Minibinder mutants against a dimeric alpha-beta barrel

The target is a dimeric alpha-beta barrel from Sordariomycetes.

Target sequence: MFSEIFRFTLRTPDLISGKAFAHLRQTVAQAGAVSQYFGYTTPTSFSPLPRKRHEICWVVNWAGSTDTSFLGEHLDSLSDGDATSLHCEFNDSEWSEVTKALESRVCEFAMIRLSDNTPLADEAIQKSMHKTYTDAYKLNGFTGGNWAYTSNTNSSAGALVRMTEINIPSEERRLGVYYLGWESIELHEDGTKEEAFLEELRNLGRWFGEGTGAWYAMLRRHE

Starting binder sequence: GLKEFVKEFLKLIEEDDGDIALEYEEEEKAVPLLVDAYPVTRKNGKEAYYVRAFVWDEKKEEWVLAKKGYAKDEKEMFDMIKEAIENA

The two are predicted to dock like this:
């Protein structure tokens, strides 16, 4: 599954529930998107990433690698020129868990930006990146998810959709994106106090670069 | 003002099936607020909103949690948001 996470604001007076964005979602569905999820972003209480007022998170999922450059042009025409994307790839077993996160009451998008000094070939660091995900199953209220390195940018702000897309070689990718599902924000907040969470922060936190953090979205599925 | 904001915010939560975040700026204080809330059923079975209010920290360039808790109605939500503004 090829998953795109867009973040943008609509030009005033358009709203997330308005016809302009709904028409764009219909166009994307007709172009062959497997699923779409959307909602306003909200800050996490722990390590919130910067966000814009009335910022939308839009997740568009495709069966395989696809040229989606047309989407950047359409989105740029509806936004205030601020639209960005993150590109993640998942195999089928990973995707089944990602779907649980996207369909949860609360979806957390957590970003670990490994610092420029991080030795990316170190197996212990890569195992810790994965363990950060698997240890979430120890937390009350976690519903499922998975993680991947982004392919189009190492910036947690995302790549501007109006700019020429790049593909980062896999050995140079350092932005890990975690799709994490929660039954509630309250349960996730309680989980940040648990030893399982604090252990992962101690093990990996020295490698966190600028742009590490998270946001929530309470996603709706496009039907 | 703040009363009108809370009233409109609750209306939008109900119309949009509840799960929404809105920003508020008090004209006289110029302190940006971000407020989110959604309906919950508490452990005691009572209905409420779980409310989080953030203030913008100019030095850190980030939203900082100023108040969170349960509000059973518009008045309690107003009181929570007002406290967040006063502690900013």
């Amino acid at each position: 599954m090829f998953s795109e996470i867009f973040r943008f604001t609509l030009r005033t007076p358009d709203l997330i529930s308005g016809k302009a964005f709904a028409h764009l979602r219909q166009t994307v569905a007709q172009a062959g998107a497997v699923s779409q999820y959307f909602g306003y972003t909200t800050p996490t209480s722990f390590s919130p990433l910067p966000r814009k007022r009335h910022e939308i998170c839009w997740v568009v999922n495709w069966a395989g690698s696809t040229d989606t450059s047309f989407l950047g042009e359409h989105l740029d025409s509806l936004s205030d020129g601020d639209a960005t994307s993150l590109h993640c790839e998942f195999n089928d077993s990973e995707w089944s868990e990602v779907t649980k996160a996207l369909e949860s009451r609360v979806c957390e998008f957590a970003m670990i930006r490994l610092s420029d000094n991080t030795p990316l070939a170190d197996e212990a660091i890569q195992k810790s990146m994965h363990k950060t995900y698997t240890d979430a199953y120890k937390l009350n209220g976690f519903t499922g998810g998975n993680w991947a390195y982004t392919s189009n940018t190492n910036s947690s702000a995302g790549a501007l959709v109006r700019m020429t897309e790049i593909n980062i070689p896999s050995e140079e990718r350092r932005l890990g994106v975690y799709y994490l599902g929660w039954e509630s924000i309250e349960l996730h907040e309680d989980g940040t106090k648990e030893e399982a969470f604090l252990e992962e922060l101690r093990n990996l936190g020295r490698w966190f670069g600028e742009g590490t953090g998270a946001w929530y979205a309470m996603l709706r599925r496009h039907e | 003002g703040l009363k009108e904001f809370v009233k409109e915010f609750l209306k939008l939560i109900e119309e949009d099936d509840g799960d929404i975040a809105l920003e508020y700026e008090e004209e006289e204080k110029a302190v940006p607020l971000l407020v989110d809330a959604y309906p919950v059923t508490r452990k005691n079975g009572k209905e409420a909103y779980y409310v989080r209010a953030f203030v913008w920290d100019e030095k850190k360039e980030e939203w900082v949690l100023a108040k969170k808790g349960y509000a059973k109605d518009e008045k309690e939500m107003f009181d929570m948001i007002k406290e967040a503004i006063e502690n900013a």

All structures and outcomes here are computed predictions, untested by experiment.

1. Q: What does L34V/Y50R do on strands 2 and 3 of the starting binder, which has no reliable placement on the target? A: The mutant ranks worse. It cannot be placed reliably either, so no contacts explain the result. The starting binder remains the working design.

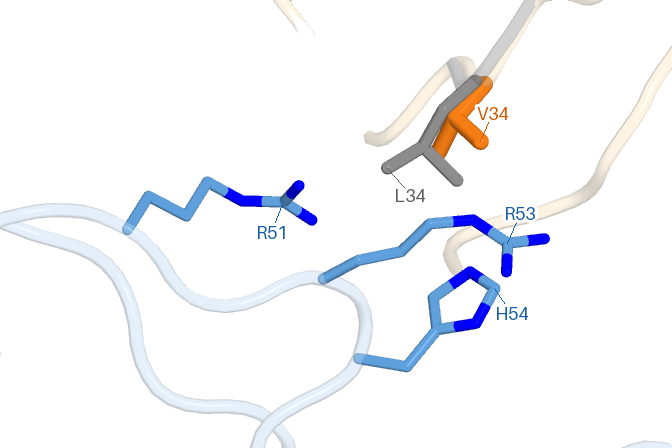
L34V near target R51, R53 and H54, with the old binder overlaid on the new pose (old side chain gray, new orange, target residues blue). In every panel, a dashed line is a polar contact in that particular model; the text follows the consensus of the predictions, so the two can differ.

2. Q: What about D16E, which lengthens an acidic side chain on binder helix 1? A: Predicted binding is essentially unchanged, and the pose stays uncertain. Extra reach with the same charge seems to offer little, and the mutation is dropped.

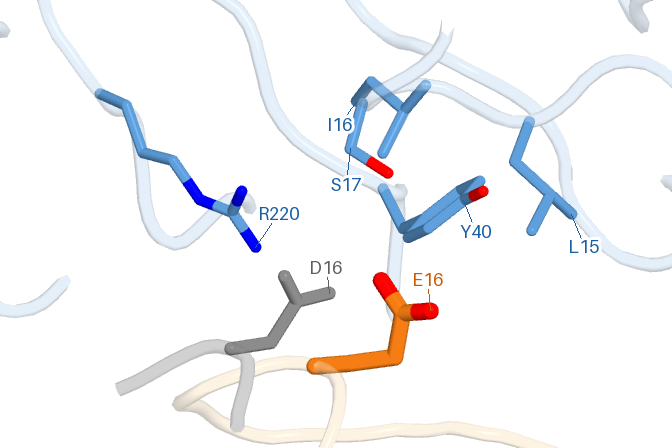
D16E beside target L15, I16, S17, Y40 and R220.

3. Q: How does D16Q/L22A fare, neutralizing that acid and shortening a side chain on binder strand 1? A: Predicted binding is improved, and this becomes the working design. A credible pose emerges, with binder Q16 hydrogen-bonding to target R220 and binder A22 grazing target P13 and H54. The amide, the reduced bulk or both may help the binder settle.

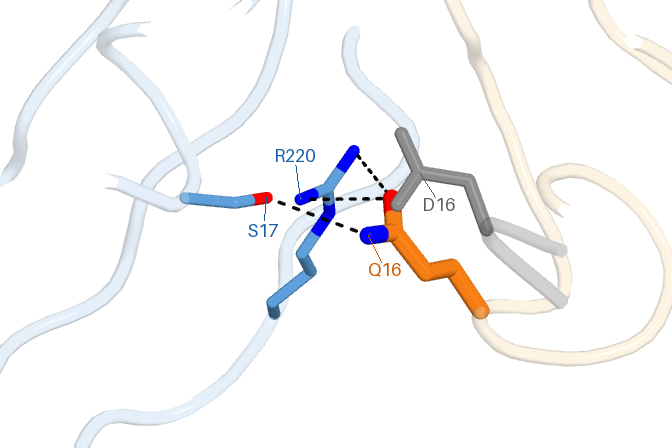
D16Q with target S17 and R220.

4. Q: Binder R52, on strand 3, hydrogen-bonds to target T42 and the P43 backbone and rests against I185 and Y216. What follows from R52W? A: Computed binding goes down sharply, and the pose becomes uncertain. A broad, rigid indole probably cannot reproduce the reach and hydrogen bonding of arginine.

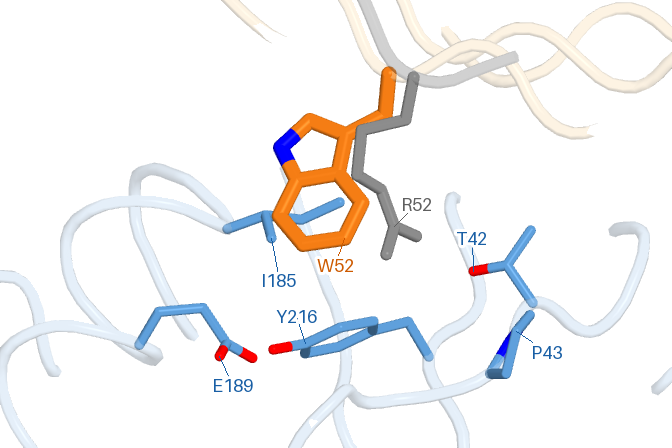
R52W among target T42, P43, I185, E189 and Y216.

5. Q: Binder L33, on strand 2, only brushes target H54. Does L33I matter? A: It ranks worse. The isoleucine makes no lasting target contact. Polar links form elsewhere, but binder A21 leaves target Y40 and H54, and binder D19 loses its bond to the target Y40 backbone. Branching closer to the backbone may disturb the neighbouring strand.

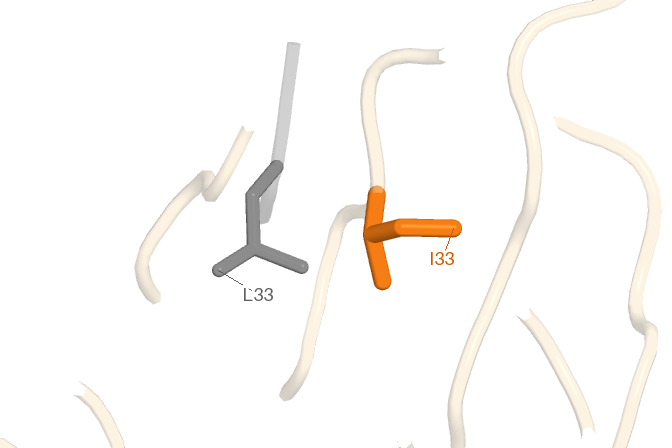
L33I, with no target residue near enough to draw.

6. Q: Binder I20, on strand 1, grazes target R220, while binder R52 bonds to target T42 and P43. What does I20W/R52L do? A: Predicted binding is about unchanged, and the working design stays. In a shifted pose, binder W20 brushes target H54 and binder L52 meets target P43. The arginine's bonds thus appear dispensable in this pairing, perhaps because the new placement compensates.

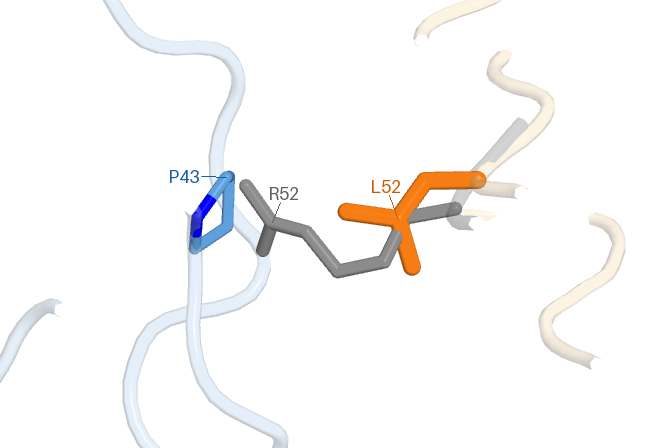
R52L beside target P43, with the old binder overlaid on the new pose.

7. Q: Binder W56, on strand 3, lies against target R51, K52 and R53, and binder R52 spans target T42, P43, I185 and Y216. How does R52N/W56D fare? A: Predicted affinity falls steeply, leaving no dependable pose. Two short polar groups probably cannot cover the same surface, though neither mutation can be blamed alone.

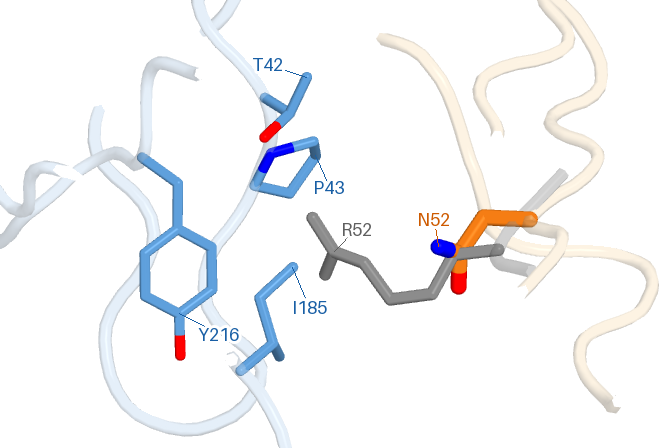
R52N overlaid on the earlier pose, near target T42, P43, I185 and Y216.

8. Q: Binder P39, on strand 2, makes slight contact with target R105. What is the effect of P39K? A: The mutation is expected to reduce affinity, and the binder's placement becomes unclear. Losing proline's backbone restraint may be responsible, possibly compounded by a positive charge near the target arginine.

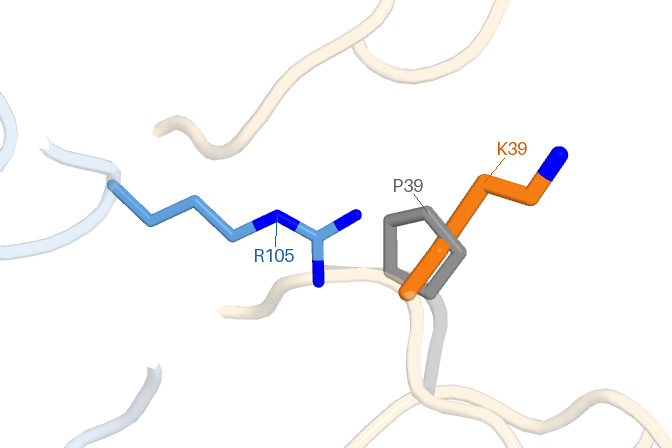
P39K next to target R105.

9. Q: Binder Y38, on strand 2, contacts target R105, S184, I185 and M218 and hydrogen-bonds to the I185 backbone. What comes of Y38F/R52L, which also replaces the arginine bonded to target T42 and P43? A: Computed binding goes down. The pose shifts, with both new side chains on target T42 and the phenylalanine also on M218. New salt bridges elsewhere apparently fail to offset the lost hydrogen bonds and packing.

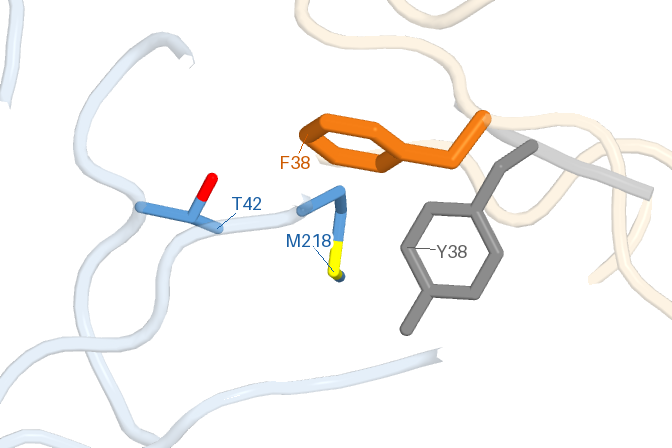
Y38F near target T42 and M218, with the old binder overlaid on the new pose.

10. Q: Binder G18, in a loop, skims target M218, and binder Y50 leans on target I185 and E186. Where does G18V/Y50H rank? A: It ranks worse. The valine reaches target R220, but the histidine retains only E186, and binder D19 loses its links to target Y40 and R220. A stiffer loop or a smaller ring could each account for this.

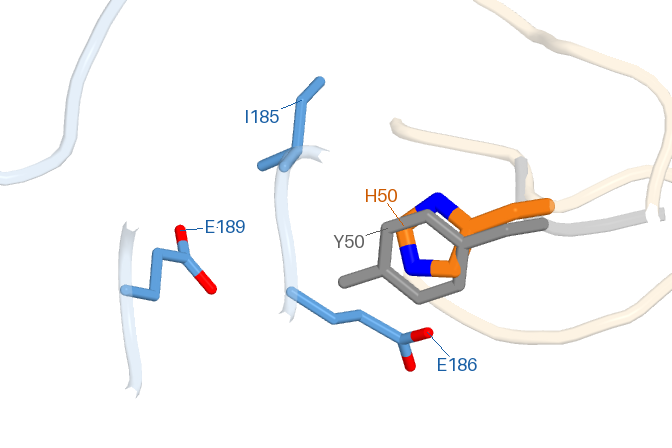
Y50H with target I185, E186 and E189.

11. Q: Binder E23, on strand 1, forms a salt bridge with target R53, and binder E61, on strand 4, grazes target R51. What does E23D/E61N do? A: Predicted binding is roughly unchanged, so neither mutation is kept. The aspartate hydrogen-bonds to target H54, perhaps making up for the salt bridge, while the asparagine still skims target R51.

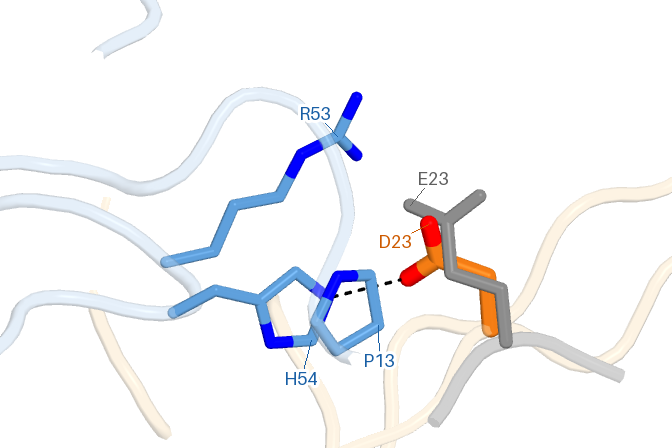
E23D near target P13, R53 and H54.

12. Q: Binder Q16 hydrogen-bonds to target R220, and binder P39 brushes target R105. What happens with Q16N/P39E? A: Predicted affinity falls. The asparagine touches target R220 without the bond, and the glutamate's backbone bonds to target R105. Binder D19 and L34 both lose packing against target Y40, which may outweigh the contacts gained.

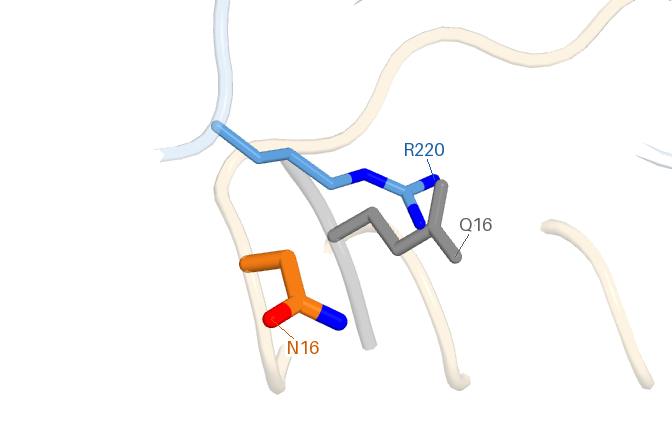
Q16N beside target R220, with the old binder overlaid on the new pose.

13. Q: Binder D19, on strand 1, rests on target Y40, hydrogen-bonds to its backbone, and uses its own backbone to bond to target R220. What does D19A do? A: Computed binding goes up greatly, and the mutation joins the working design. The alanine lightly touches target Y40, T42 and M218, while binder Q16, D36 and P39 gain contacts with target R220, I185 and R105, respectively. Stripping water from the carboxylate may have cost more than its bonding repaid.

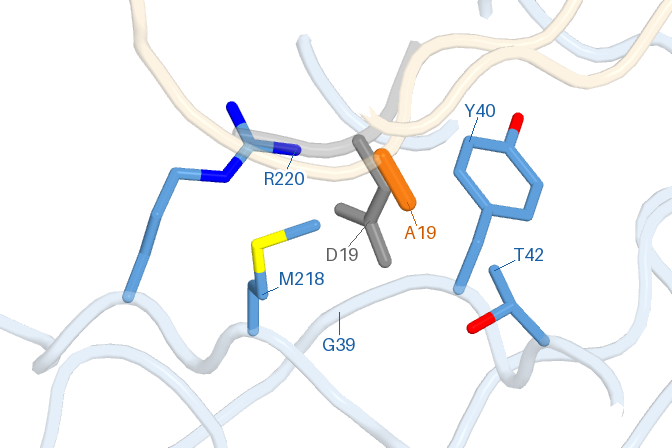
D19A among target G39, Y40, T42, M218 and R220.

14. Q: Binder A19 now grazes target Y40, T42 and M218, and binder R52 still bonds to target T42 and P43. How does A19L/R52F compare? A: It ranks far worse. The binder docks differently, with the leucine at target Y40 and H54 and the phenylalanine on P43 and P48. As with R52W, an aromatic ring may fit poorly, although the leucine could also contribute.

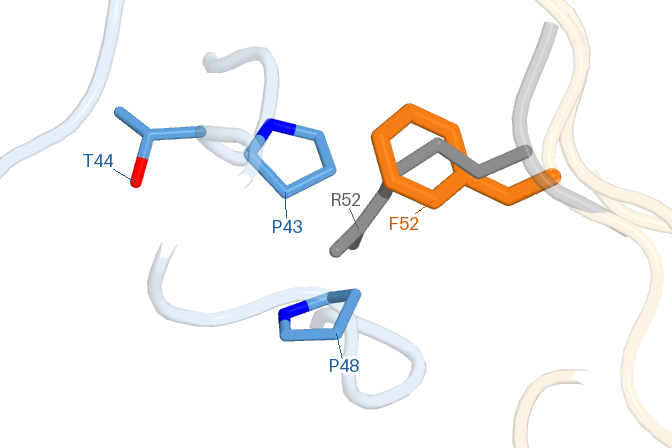
R52F near target P43, T44 and P48, with the old binder overlaid on the new pose.

15. Q: Binder D17, in a loop, has no lasting target contact, whereas binder Y38 meets target R105, S184, I185 and M218. What follows from D17G/Y38N? A: Predicted affinity rises, and both mutations enter the working design. The asparagine gives up target R105 but keeps the other contacts, including the I185 backbone bond. The glycine skims target M218 and R220, and binder E15, Q16 and A19 gain contacts with target R220, I16 and M218, respectively. A more flexible, less acidic loop may help, but the two effects cannot be separated.

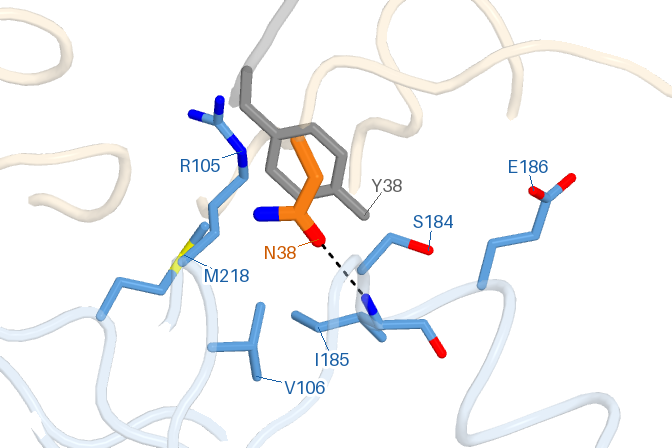
Y38N with target R105, S184, I185 and M218.

16. Q: On strand 2, binder A37 brushes target M218 and binder P39 sits against target R105. What does A37M/P39V do? A: Predicted binding is reduced. Each new side chain only grazes the same partner. Binder K68 gains a salt bridge to target E189, but the contacts just acquired by binder E15, Q16 and A19 disappear, suggesting a disturbance that spreads beyond the strand.

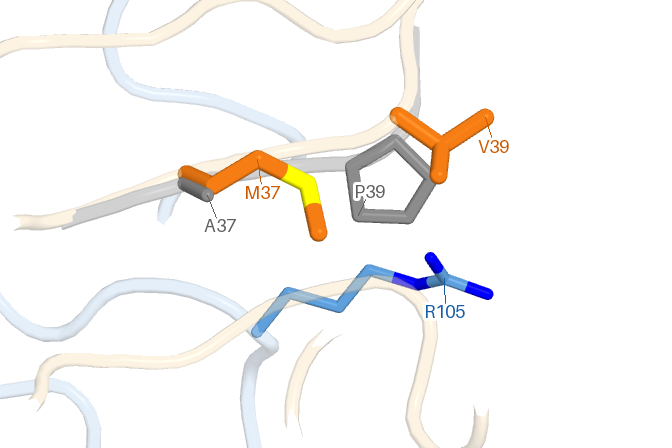
A37M and P39V, with target R105.

17. Q: Binder D36, on strand 2, hydrogen-bonds to target T42 and touches I185, while binder P39 meets target R105. How does D36L/P39L fare? A: The pair is expected to reduce affinity greatly, and no trustworthy pose remains. Leucine's side chain cannot hydrogen-bond to the threonine, which may add to the cost of losing proline.

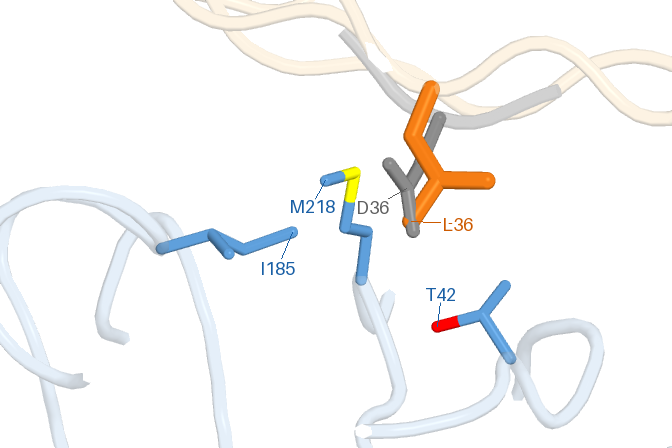
D36L near target T42, I185 and M218.

18. Q: Binder Q16 lies against target I16, and binder P32, on strand 2, against target R53. What comes of Q16W/P32Y? A: Predicted binding is about unchanged, and the working design stays. The tryptophan covers target I16, S17, F38 and R220, and the tyrosine hydrogen-bonds to target R53 and touches H54. Binder N38 loses its packing against target I185, possibly cancelling the benefit.

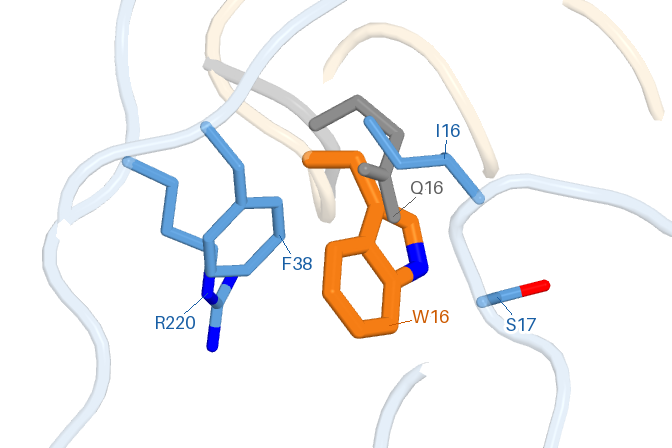
Q16W among target I16, S17, F38 and R220.

The best design overall carries D16Q/D17G/D19A/L22A/Y38N. It ranks far better than the start and has a confidently predicted interface.

Final sequence: GLKEFVKEFLKLIEEQGGAIAAEYEEEEKAVPLLVDANPVTRKNGKEAYYVRAFVWDEKKEEWVLAKKGYAKDEKEMFDMIKEAIENA

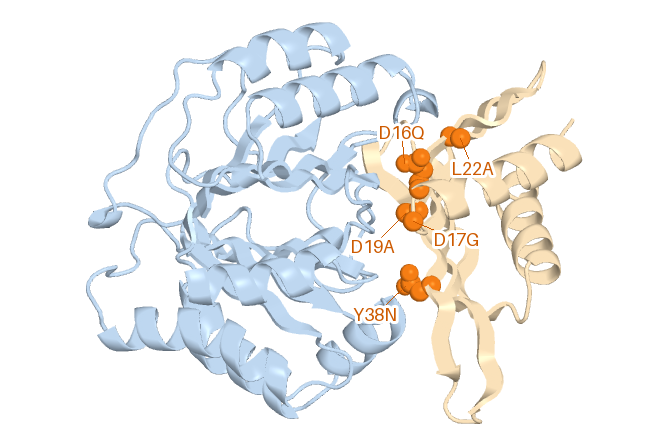
The final complex, with the target pale blue, the binder pale orange and side chains that differ from the start as orange spheres.

The predictions favor a binder sheet that combines packing with well-placed polar groups. Binder D36 hydrogen-bonds to target T42, binder N38 to the target I185 backbone, and binder R52 to the target P43 backbone while pairing with E189. Aromatics extend this surface: binder Y50 and Y70 meet target E186, binder F54 meets target P43, and binder W56 and W63 lie against target R53, which also pairs with binder E58.

Near target Y40, M218 and R220, the predictions favor uncharged binder residues, most clearly alanine at 19, with glutamine at 16 and glycine at 17 supported only in paired mutations. They favor keeping binder L33 and P39, and disfavor aspartate at binder position 19, an aromatic ring at 52, and the tested pairs that replace binder D36, Y50 or W56.